Biochemist: The target is a CARD domain-containing protein from Patella caerulea: MQKQSSERIPDEHMAILQPHHDYMLDKIDPEPIVHSMFSKEIFSLDDKEQVLKADNRRNKMVIFLKLLYRSGSNAYPVFYEALENSGYVEMIKLFDDQDKQNRTSEPTFDLK
The starting antibody Fv, numbered sequentially along each chain: VH: QVQLQESGPGLVAPSQSLSITCTVSGFSLTRYRVNWVRQPPGKGLEWLGMIRFLGTTSYNSALKSRLSISKDNSKSQVFLKMNSLHTDDTARYYCARQRAFYIDYWGQGTTLTVSS VL: DIVLTQSPASLSASVGETVTITCRASGNINNLLAWYQQKQGKSPQLLVYSASTLADGVPSRFSGSGSGTQYSLKINSLQPEDFGSYYCQHQYSLSGTFGGGTKLEIK

Structure prediction before any mutation:
């Protein structure tokens, strides 16, 4: 089943996710996460079923990340909140540190 | 440039409701979370709650029954509503931008006085 | 909710002295503790996040440390602009909490 848009995940979100691709493969259980991706309309029903029918957690996550990276601009924020709700604290810290690092080449706002 | 600006009624009678608006600029409410924090005169900071990227909220458990946080992403506005006001709710109210587990920018705050 | 107990509530010190403020959590917060400075009549400002990381623009005389349930903010060689109030905070498990604050006054 085709998703609504052919947009890919924005470059700025990919720049947060890509450095941690292997960590996500190793650490995340996509099963509770994929339900949020479906209910928030990021993944189609076919996408959700494709993830869930894979043989093991890691293979589910391989499929999950492929789908995530070709999803639109809401993919990252929905994924982020799903990870928070599932208690993936270290993953959230890694994303935030990466986003902050990625922005240090821009003019710094005064933090006083 | 990141800015947050609170705007509220200033003075409200007991038992009435508070509505405060936080107008933000320099960032998107679809990418950052916003917290509400208050400070009674001469006292410390008290966290009220937050609203996340997609509009889900969490609240201070002691105040949860009286609080509502919402937002309008297209207007860059976050709203705090508090019902059944007491004189103890007199405070300076701040909105503040959150990264994962800390606040990086604060508004100037707006003072609410609850008095007859 | 995880409660933060901050001590001391107030502290007097002279310019040039070194002070330490402590923050104890009622449960493990995995180093997800932040410190804020609030000068009289102003909004709070971030000093430290993740227990020990200085925010951009914060002088190196500030340092944070700790793990688990015990955390500290140390200010070396106090300057006149360092006097004010200090708060610890966590946002672990989608809940936020501030410590009670420490007022740092000139002796």
């Amino acid at each position: 089943m085709q998703k609504q848009s052919s947009e890919r995940i924005p470059d700025e979100h990919m720049a947060i996710l890509q450095p941690h691709h292997d960590y996500m493969l190793d650490k995340i259980d996509p099963e509770p996460i994929v339900h949020s991706m479906f209910s928030k309309e990021i993944f189609s029903l076919d996408d959700k079923e494709q993830v869930l029918k894979a043989d093991n957690r890691r293979n589910k996550m391989v499929i999950f990340l492929k789908l995530l990276y070709r999803s639109g601009s809401n993919a990252y924020p929905v994924f982020y909140e799903a990870l928070e709700n599932s208690g993936y604290v270290e993953m959230i810290k890694l994303f935030d540190d990466q986003d902050k690092q990625n922005r240090t080449s821009e003019p710094t706002f005064d933090l006083k | 440039q990141v800015q947050l600006q609170e705007s509220g009624p200033g003075l409200v009678a007991p038992s009435q409701s508070l509505s405060i608006t936080c107008t933000v600029s320099g960032f998107s409410l679809t990418r950052y979370r916003v917290n509400w924090v208050r400070q009674p005169p001469g006292k410390g900071l008290e966290w009220l709650g937050m609203i996340r990227f997609l509009g889900t909220t969490s609240y201070n458990s002691a105040l949860k029954s009286r609080l509502s946080i919402s937002k309008d992403n297209s207007k860059s506005q976050v709203f705090l509503k508090m019902n059944s006001l007491h004189t103890d709710d007199t405070a300076r109210y701040y909105c503040a931008r959150q990264r994962a587990f800390y606040i990086d920018y604060w508004g100037q705050g707006t003072t609410l006085t609850v008095s007859s | 909710d995880i409660v933060l107990t901050q001590s001391p509530a107030s502290l007097s010190a002279s310019v040039g002295e070194t002070v330490t403020i402590t923050c104890r959590a009622s449960g493990n917060i995995n180093n997800l503790l932040a410190w804020y400075q609030q000068k009289q009549g102003k909004s709070p400002q971030l000093l430290v996040y993740s227990a020990s990381t200085l925010a951009d623009g914060v002088p190196s005389r500030f340092s944070g440390s700790g793990s688990g349930t015990q955390y500290s903010l140390k200010i070396n060689s106090l300057q006149p602009e360092d006097f004010g109030s200090y708060y610890c905070q966590h946002q672990y498990s989608l809940s936020g909490t501030f410590g009670g604050g420490t007022k740092l006054e000139i002796k």
All structures and outcomes here are computed predictions, not measurements.

Tighter or looser binding after light-chain Asn31→Gly + Ser95→Gln? Neither residue steadily touches the target.

Structural biologist: Tighter, by prediction, so both carry forward. The replacements make no steady contact either, leaving the gain unexplained.

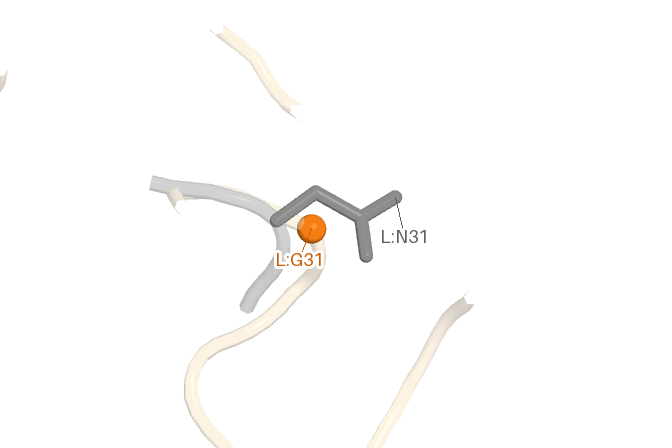
Light-chain Asn31→Gly, with no target residue nearby; close-ups show old side chains gray, new ones orange and target residues blue. Only one of the repeated predictions is pictured each time, with dashes for its possible hydrogen bonds; the text follows the consensus of the predictions, so the two can differ.

Biochemist: Tell me whether heavy-chain Arg31→Asn + Ala100→Lys gains or loses affinity. Arg31 pairs with target Glu12; Ala100 rests against target Asp96.

Structural biologist: It loses much predicted affinity and cannot be placed reliably. Removing a salt bridge or crowding alanine's spot could be responsible.

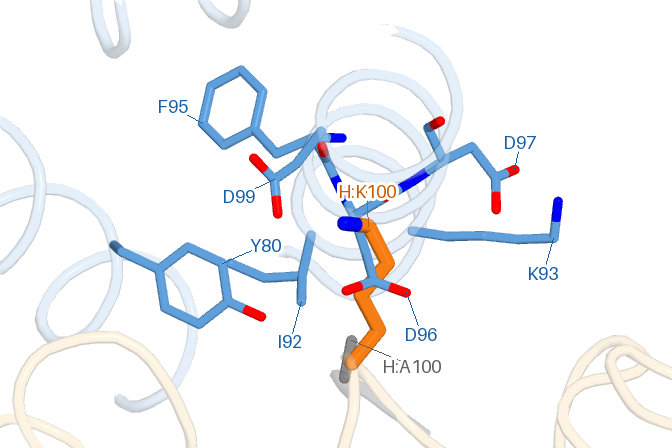
Heavy-chain Ala100→Lys on the earlier pose, near target Lys93 and Asp96.

Biochemist: Would heavy-chain Arg31→Leu + Phe53→His + Leu54→Pro + Tyr102→Phe strengthen the grip? Respectively, they meet target Glu12, Tyr80, Pro77 and, faintly, Asp96.

Structural biologist: No, the modelled grip weakens greatly, with no trustworthy pose. Proline may distort CDR-H2, whose backbone hydrogen-bonded to target Glu81.

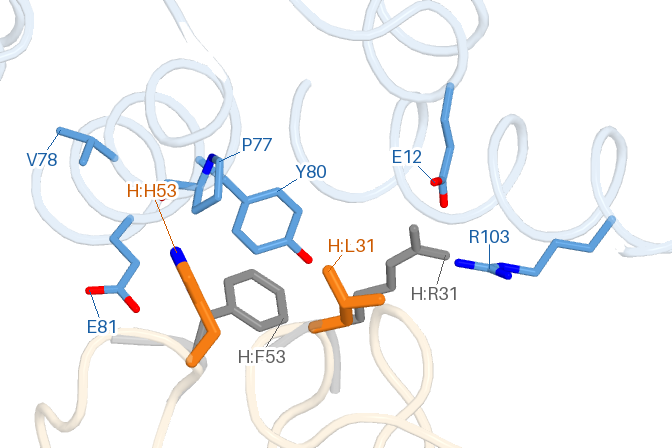
Heavy-chain Phe53→His + Arg31→Leu on the earlier pose, near target Tyr80 and Glu12.

Biochemist: Tighter or looser after heavy-chain Tyr102→Arg plus light-chain Leu32→Thr + Asp56→Trp + Leu94→Arg? Tyr102 and Asp56 graze target Lys100; the leucines touch target Val89 and Glu84, respectively.

Structural biologist: Far looser, as predicted, and the placement is uncertain. Arg102 might repel target Lys100, though nothing isolates that swap.

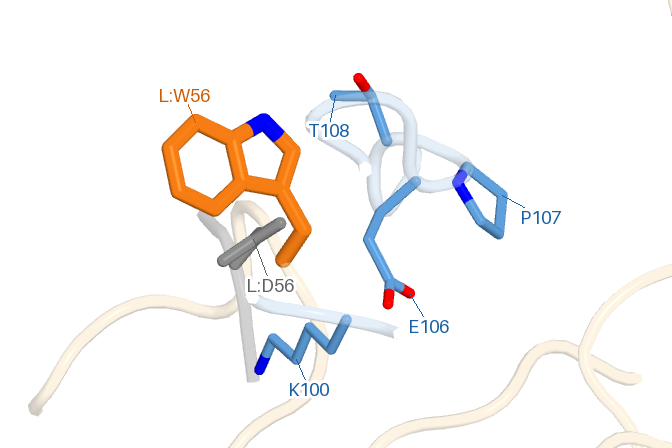
Light-chain Asp56→Trp near target Lys100 and Glu106.

Biochemist: Does heavy-chain Arg33→Met + Ile103→Leu gain or lose affinity? Arg33 salt-bridges target Glu84; Ile103 lacks steady contact.

Structural biologist: It gains predicted affinity, and we keep both. Met33 lies against target Tyr80, and heavy-chain Tyr102 now hydrogen-bonds to target Asp96. Nonpolar packing may outweigh the lost salt bridge, although Leu103 could contribute indirectly.

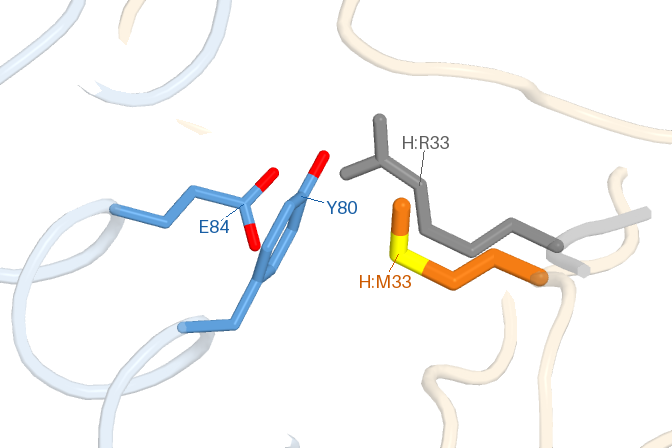
Heavy-chain Arg33→Met near target Tyr80 and Glu84.

Biochemist: Would heavy-chain Arg99→Gln + Phe101→Trp strengthen binding? In CDR-H3, Arg99 pairs with target Asp96 and Asp99; Phe101 covers target Val89, Ile92 and Lys93.

Structural biologist: No, computed binding weakens sharply, without a dependable pose. Glutamine cannot form salt bridges, and tryptophan may overfill the hydrophobic patch.

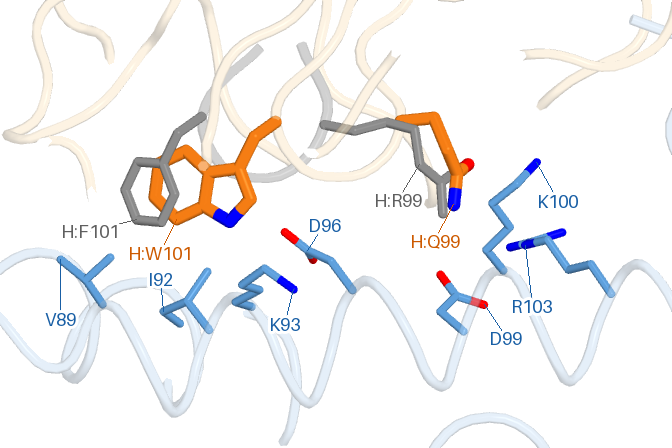
Heavy-chain Arg99→Gln + Phe101→Trp near target Val89, Ile92, Asp96 and Asp99.

Biochemist: Tighter or looser after light-chain Leu32→Gly + Ser50→Asn? Leu32 touches target Val89 and Lys93; Ser50 brushes that lysine.

Structural biologist: Neither, really, in the prediction, so the best design so far stands. Gly32 loses Val89, but Asn50 leans on Lys93 and light-chain Asn30 hydrogen-bonds to it, perhaps compensating.

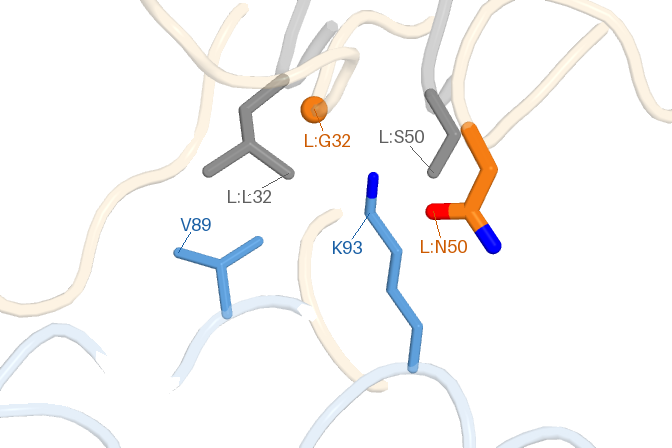
Light-chain Leu32→Gly + Ser50→Asn near target Val89 and Lys93.

Biochemist: Does heavy-chain Thr56→Glu + Tyr102→Asn gain or lose affinity? Thr56 hydrogen-bonds to target Glu81, Tyr102 to target Asp96 and Lys100.

Structural biologist: Predicted affinity falls steeply, and no convincing complex emerges. Glu56 probably repels Glu81, while asparagine lacks tyrosine's reach.

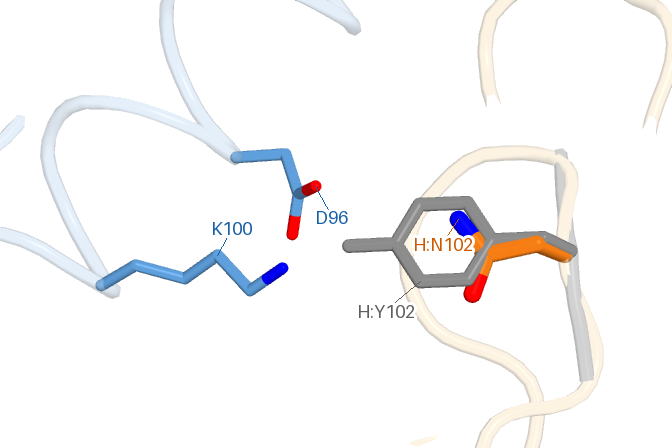
Heavy-chain Tyr102→Asn on the earlier pose, near target Asp96 and Lys100.

Biochemist: Would heavy-chain Tyr32→Arg plus light-chain Tyr49→Trp strengthen the grip? They hydrogen-bond to target Arg103 and Lys100, respectively.

Structural biologist: No, the expected grip is far weaker, its geometry unclear. Arginine would face a like charge, and tryptophan has no hydroxyl to offer lysine.

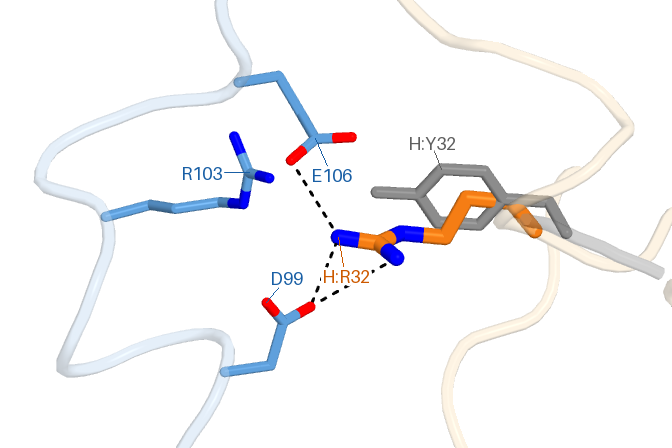
Heavy-chain Tyr32→Arg near target Asp99 and Arg103.

Biochemist: Tighter or looser after light-chain Asn30→Gln + Ala55→Gly + Ser93→Gly + Leu94→Thr? Asn30 skims target Lys93, Leu94 touches target Glu84, and the others lack steady contacts.

Structural biologist: Tighter, in the model, making this mutant the best design so far. Thr94 lets go of Glu84, but Gly93's backbone and light-chain Tyr92 now hydrogen-bond to it, while heavy-chain Arg52 loses its salt bridge to target Glu81. CDR-L3 may fit better, though no single swap earns the credit.

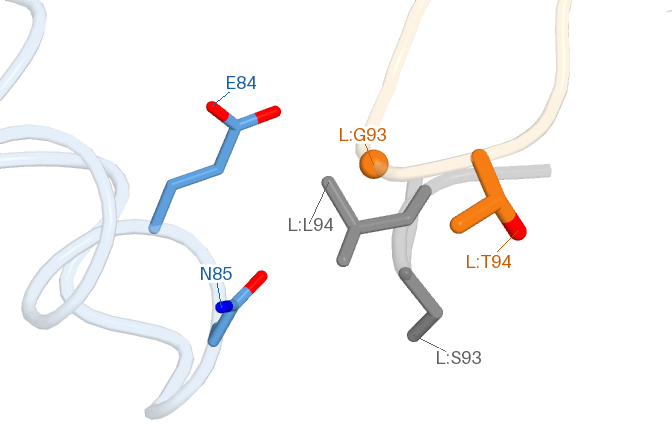
Light-chain Leu94→Thr + Ser93→Gly near target Glu84 and Asn85.

Biochemist: Does heavy-chain Phe53→Leu plus light-chain Gln30→Phe gain or lose affinity? Phe53 sits against target Pro77 and Tyr80; Gln30 grazes target Val89 and Lys93.

Structural biologist: It loses considerable predicted affinity, with an unreliable pose. Proline and tyrosine may prefer a flat ring, or Phe30 may crowd the edge.

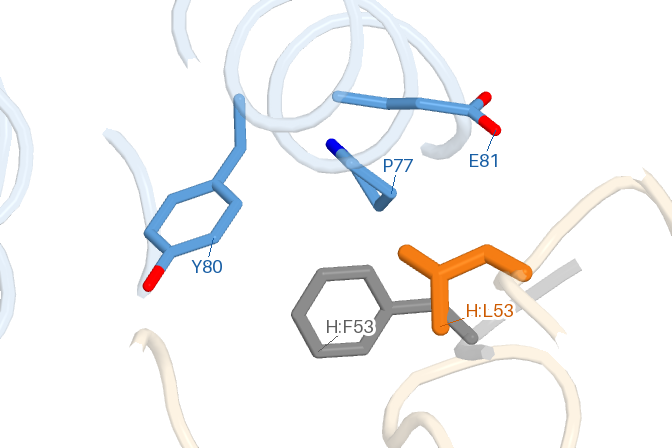
Heavy-chain Phe53→Leu near target Pro77 and Tyr80.

Biochemist: Would heavy-chain Arg52→Tyr + Phe53→Tyr plus light-chain Ser50→Pro + Tyr92→Gln strengthen binding? Respectively, they touch target Glu81, Tyr80, Lys93 (lightly) and Glu84.

Structural biologist: No, modelled binding is much weaker, with no credible arrangement. Losing Arg52's charge or Tyr92's ring could contribute.

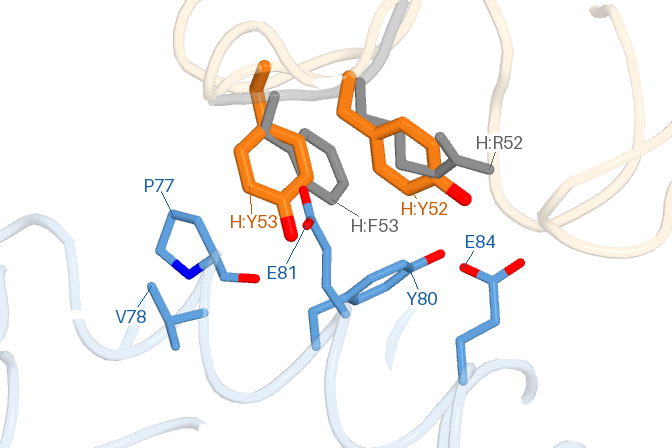
Heavy-chain Phe53→Tyr + Arg52→Tyr on the earlier pose, near target Tyr80 and Glu81.

Biochemist: Tighter or looser after heavy-chain Ala100→Met plus light-chain Ser50→Glu? Ala100 abuts target Asp96; Ser50 brushes target Lys93.

Structural biologist: Much looser, by prediction, and the pose is doubtful. Glutamate ought to suit lysine, so I suspect methionine, like Lys100 in the heavy chain earlier, is too large.

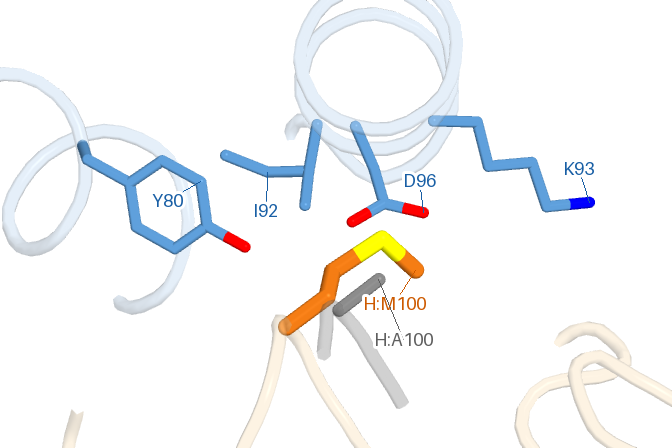
Heavy-chain Ala100→Met near target Ile92 and Asp96.

Biochemist: Does heavy-chain Arg52→Lys + Tyr102→Trp plus light-chain Asp56→Glu + Gly93→Phe gain or lose affinity? Arg52 touches target Glu81, Tyr102 bonds to target Asp96, and Gly93 to target Glu84; Asp56 lacks steady contact.

Structural biologist: It loses heavily in predicted affinity. Lys52 gains a salt bridge to Glu84 and Phe93 adds packing, but Trp102 abandons Asp96, and heavy-chain Arg99 releases target Asp99. Those CDR-H3 losses probably matter more.

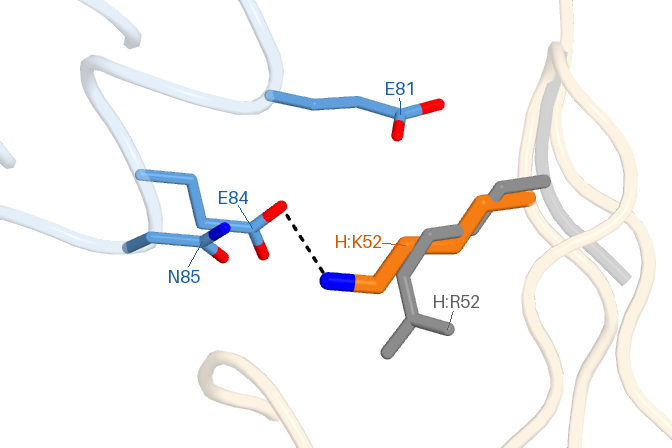
Heavy-chain Arg52→Lys near target Glu81 and Glu84.

Biochemist: Would heavy-chain Arg31→Ser + Tyr102→Arg plus light-chain Leu32→Ile + Tyr92→Asn strengthen the grip? Arg31 bridges target Glu12 and Asp99; the others touch target Asp96, Val89 and Glu84, respectively.

Structural biologist: No, the computed grip weakens greatly and the pose shifts. Ser31 loses contact and Asn92 only skims Glu84, though Ile32 retains Val89. Arg102 pairs with Asp96 but approaches target Lys100, likely offsetting that attraction.

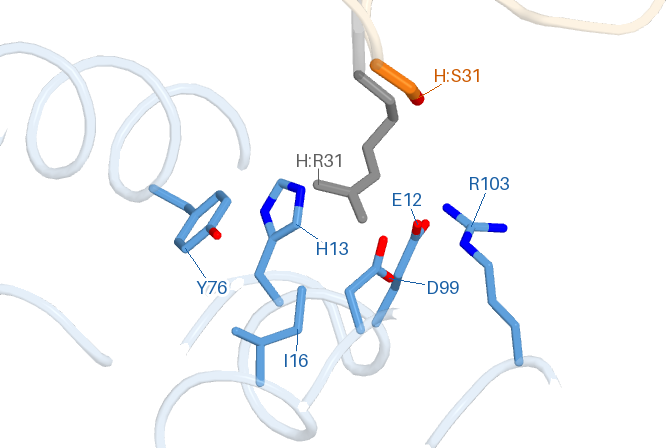
Heavy-chain Arg31→Ser near target Glu12 and Asp99.

Biochemist: Tighter or looser after heavy-chain Tyr102→Glu plus light-chain Tyr49→Trp? They hydrogen-bond to target Asp96 and Lys100, respectively.

Structural biologist: Far looser, as modelled, with no settled placement. Glutamate probably repels Asp96, and Trp49 again removes a hydroxyl.

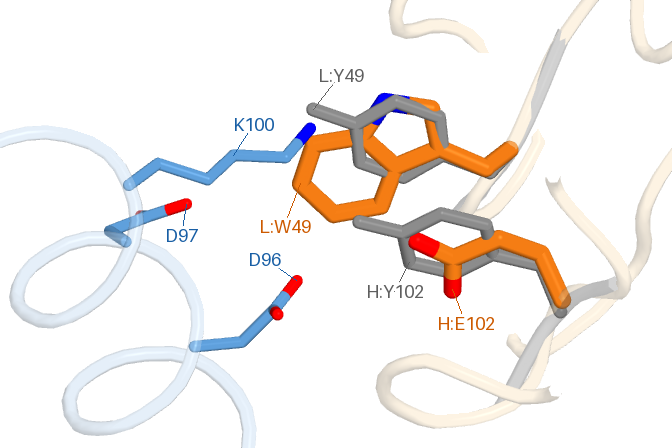
Light-chain Tyr49→Trp plus heavy-chain Tyr102→Glu on the earlier pose, near target Asp96 and Lys100.

Biochemist: Does heavy-chain Leu54→Ser + Asp104→Glu plus light-chain Ser50→His + Gly93→Asp gain or lose affinity? Leu54 touches target Pro77, Ser50 grazes target Lys93, and Gly93 bonds to target Glu84; Asp104 lacks steady contact.

Structural biologist: Predicted affinity drops sharply, and the pose moves. Ser54 bonds to target Glu81, Glu104 pairs with target Lys100 and His50 meets Lys93. But Asp93 and light-chain Tyr92 both lose Glu84, perhaps through repulsion between the acids.

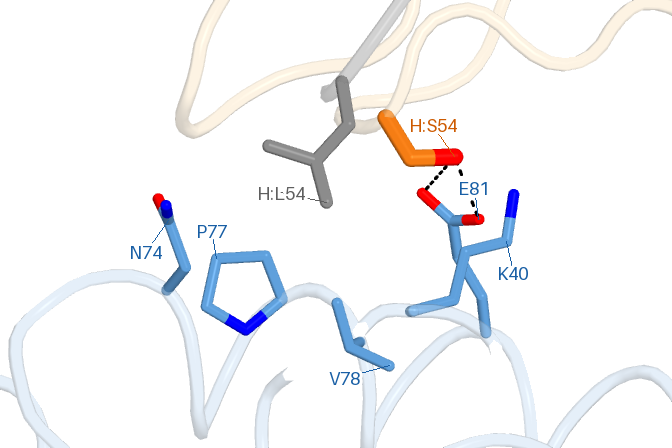
Heavy-chain Leu54→Ser near target Pro77 and Glu81.

Biochemist: Which design is best overall?

Structural biologist: The one carrying heavy-chain Arg33→Met + Ile103→Leu and light-chain Asn30→Gln + Asn31→Gly + Ala55→Gly + Ser93→Gly + Leu94→Thr + Ser95→Gln, predicted to bind far better than the start: VH: QVQLQESGPGLVAPSQSLSITCTVSGFSLTRYMVNWVRQPPGKGLEWLGMIRFLGTTSYNSALKSRLSISKDNSKSQVFLKMNSLHTDDTARYYCARQRAFYLDYWGQGTTLTVSS VL: DIVLTQSPASLSASVGETVTITCRASGNIQGLLAWYQQKQGKSPQLLVYSASTLGDGVPSRFSGSGSGTQYSLKINSLQPEDFGSYYCQHQYGTQGTFGGGTKLEIK

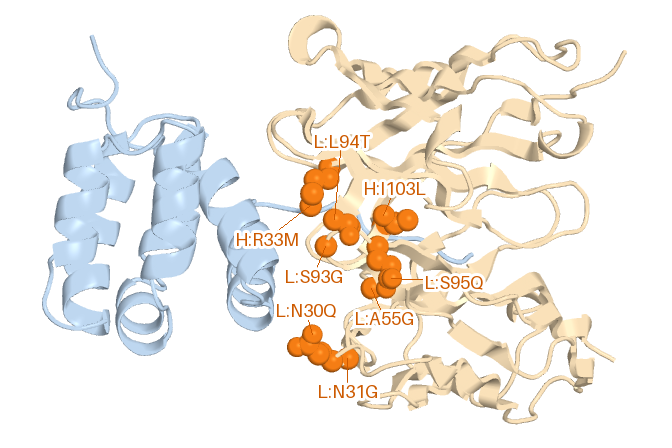
The final complex, target pale blue and binder pale orange, with changed side chains as orange spheres.

Biochemist: What does this target want from a binder?

Structural biologist: The predictions favor heavy-chain arginines at 31 and 99 for target Glu12, Asp96 and Asp99, and nonpolar heavy-chain Phe53, Leu54 and Phe101 over target Pro77, Tyr80, Val89 and Ile92. They favor tyrosines where opposite charges sit close: heavy-chain 32 and 102 and light-chain 49, facing target Arg103, Asp96 and Lys100. Light-chain Tyr92 and Gly93 hold target Glu84.

Since swaps came in groups, individual preferences remain inferences. The predictions argue against enlarging heavy-chain Ala100, putting acids beside target Glu81, Glu84 or Asp96, and trading these anchors for new contacts elsewhere.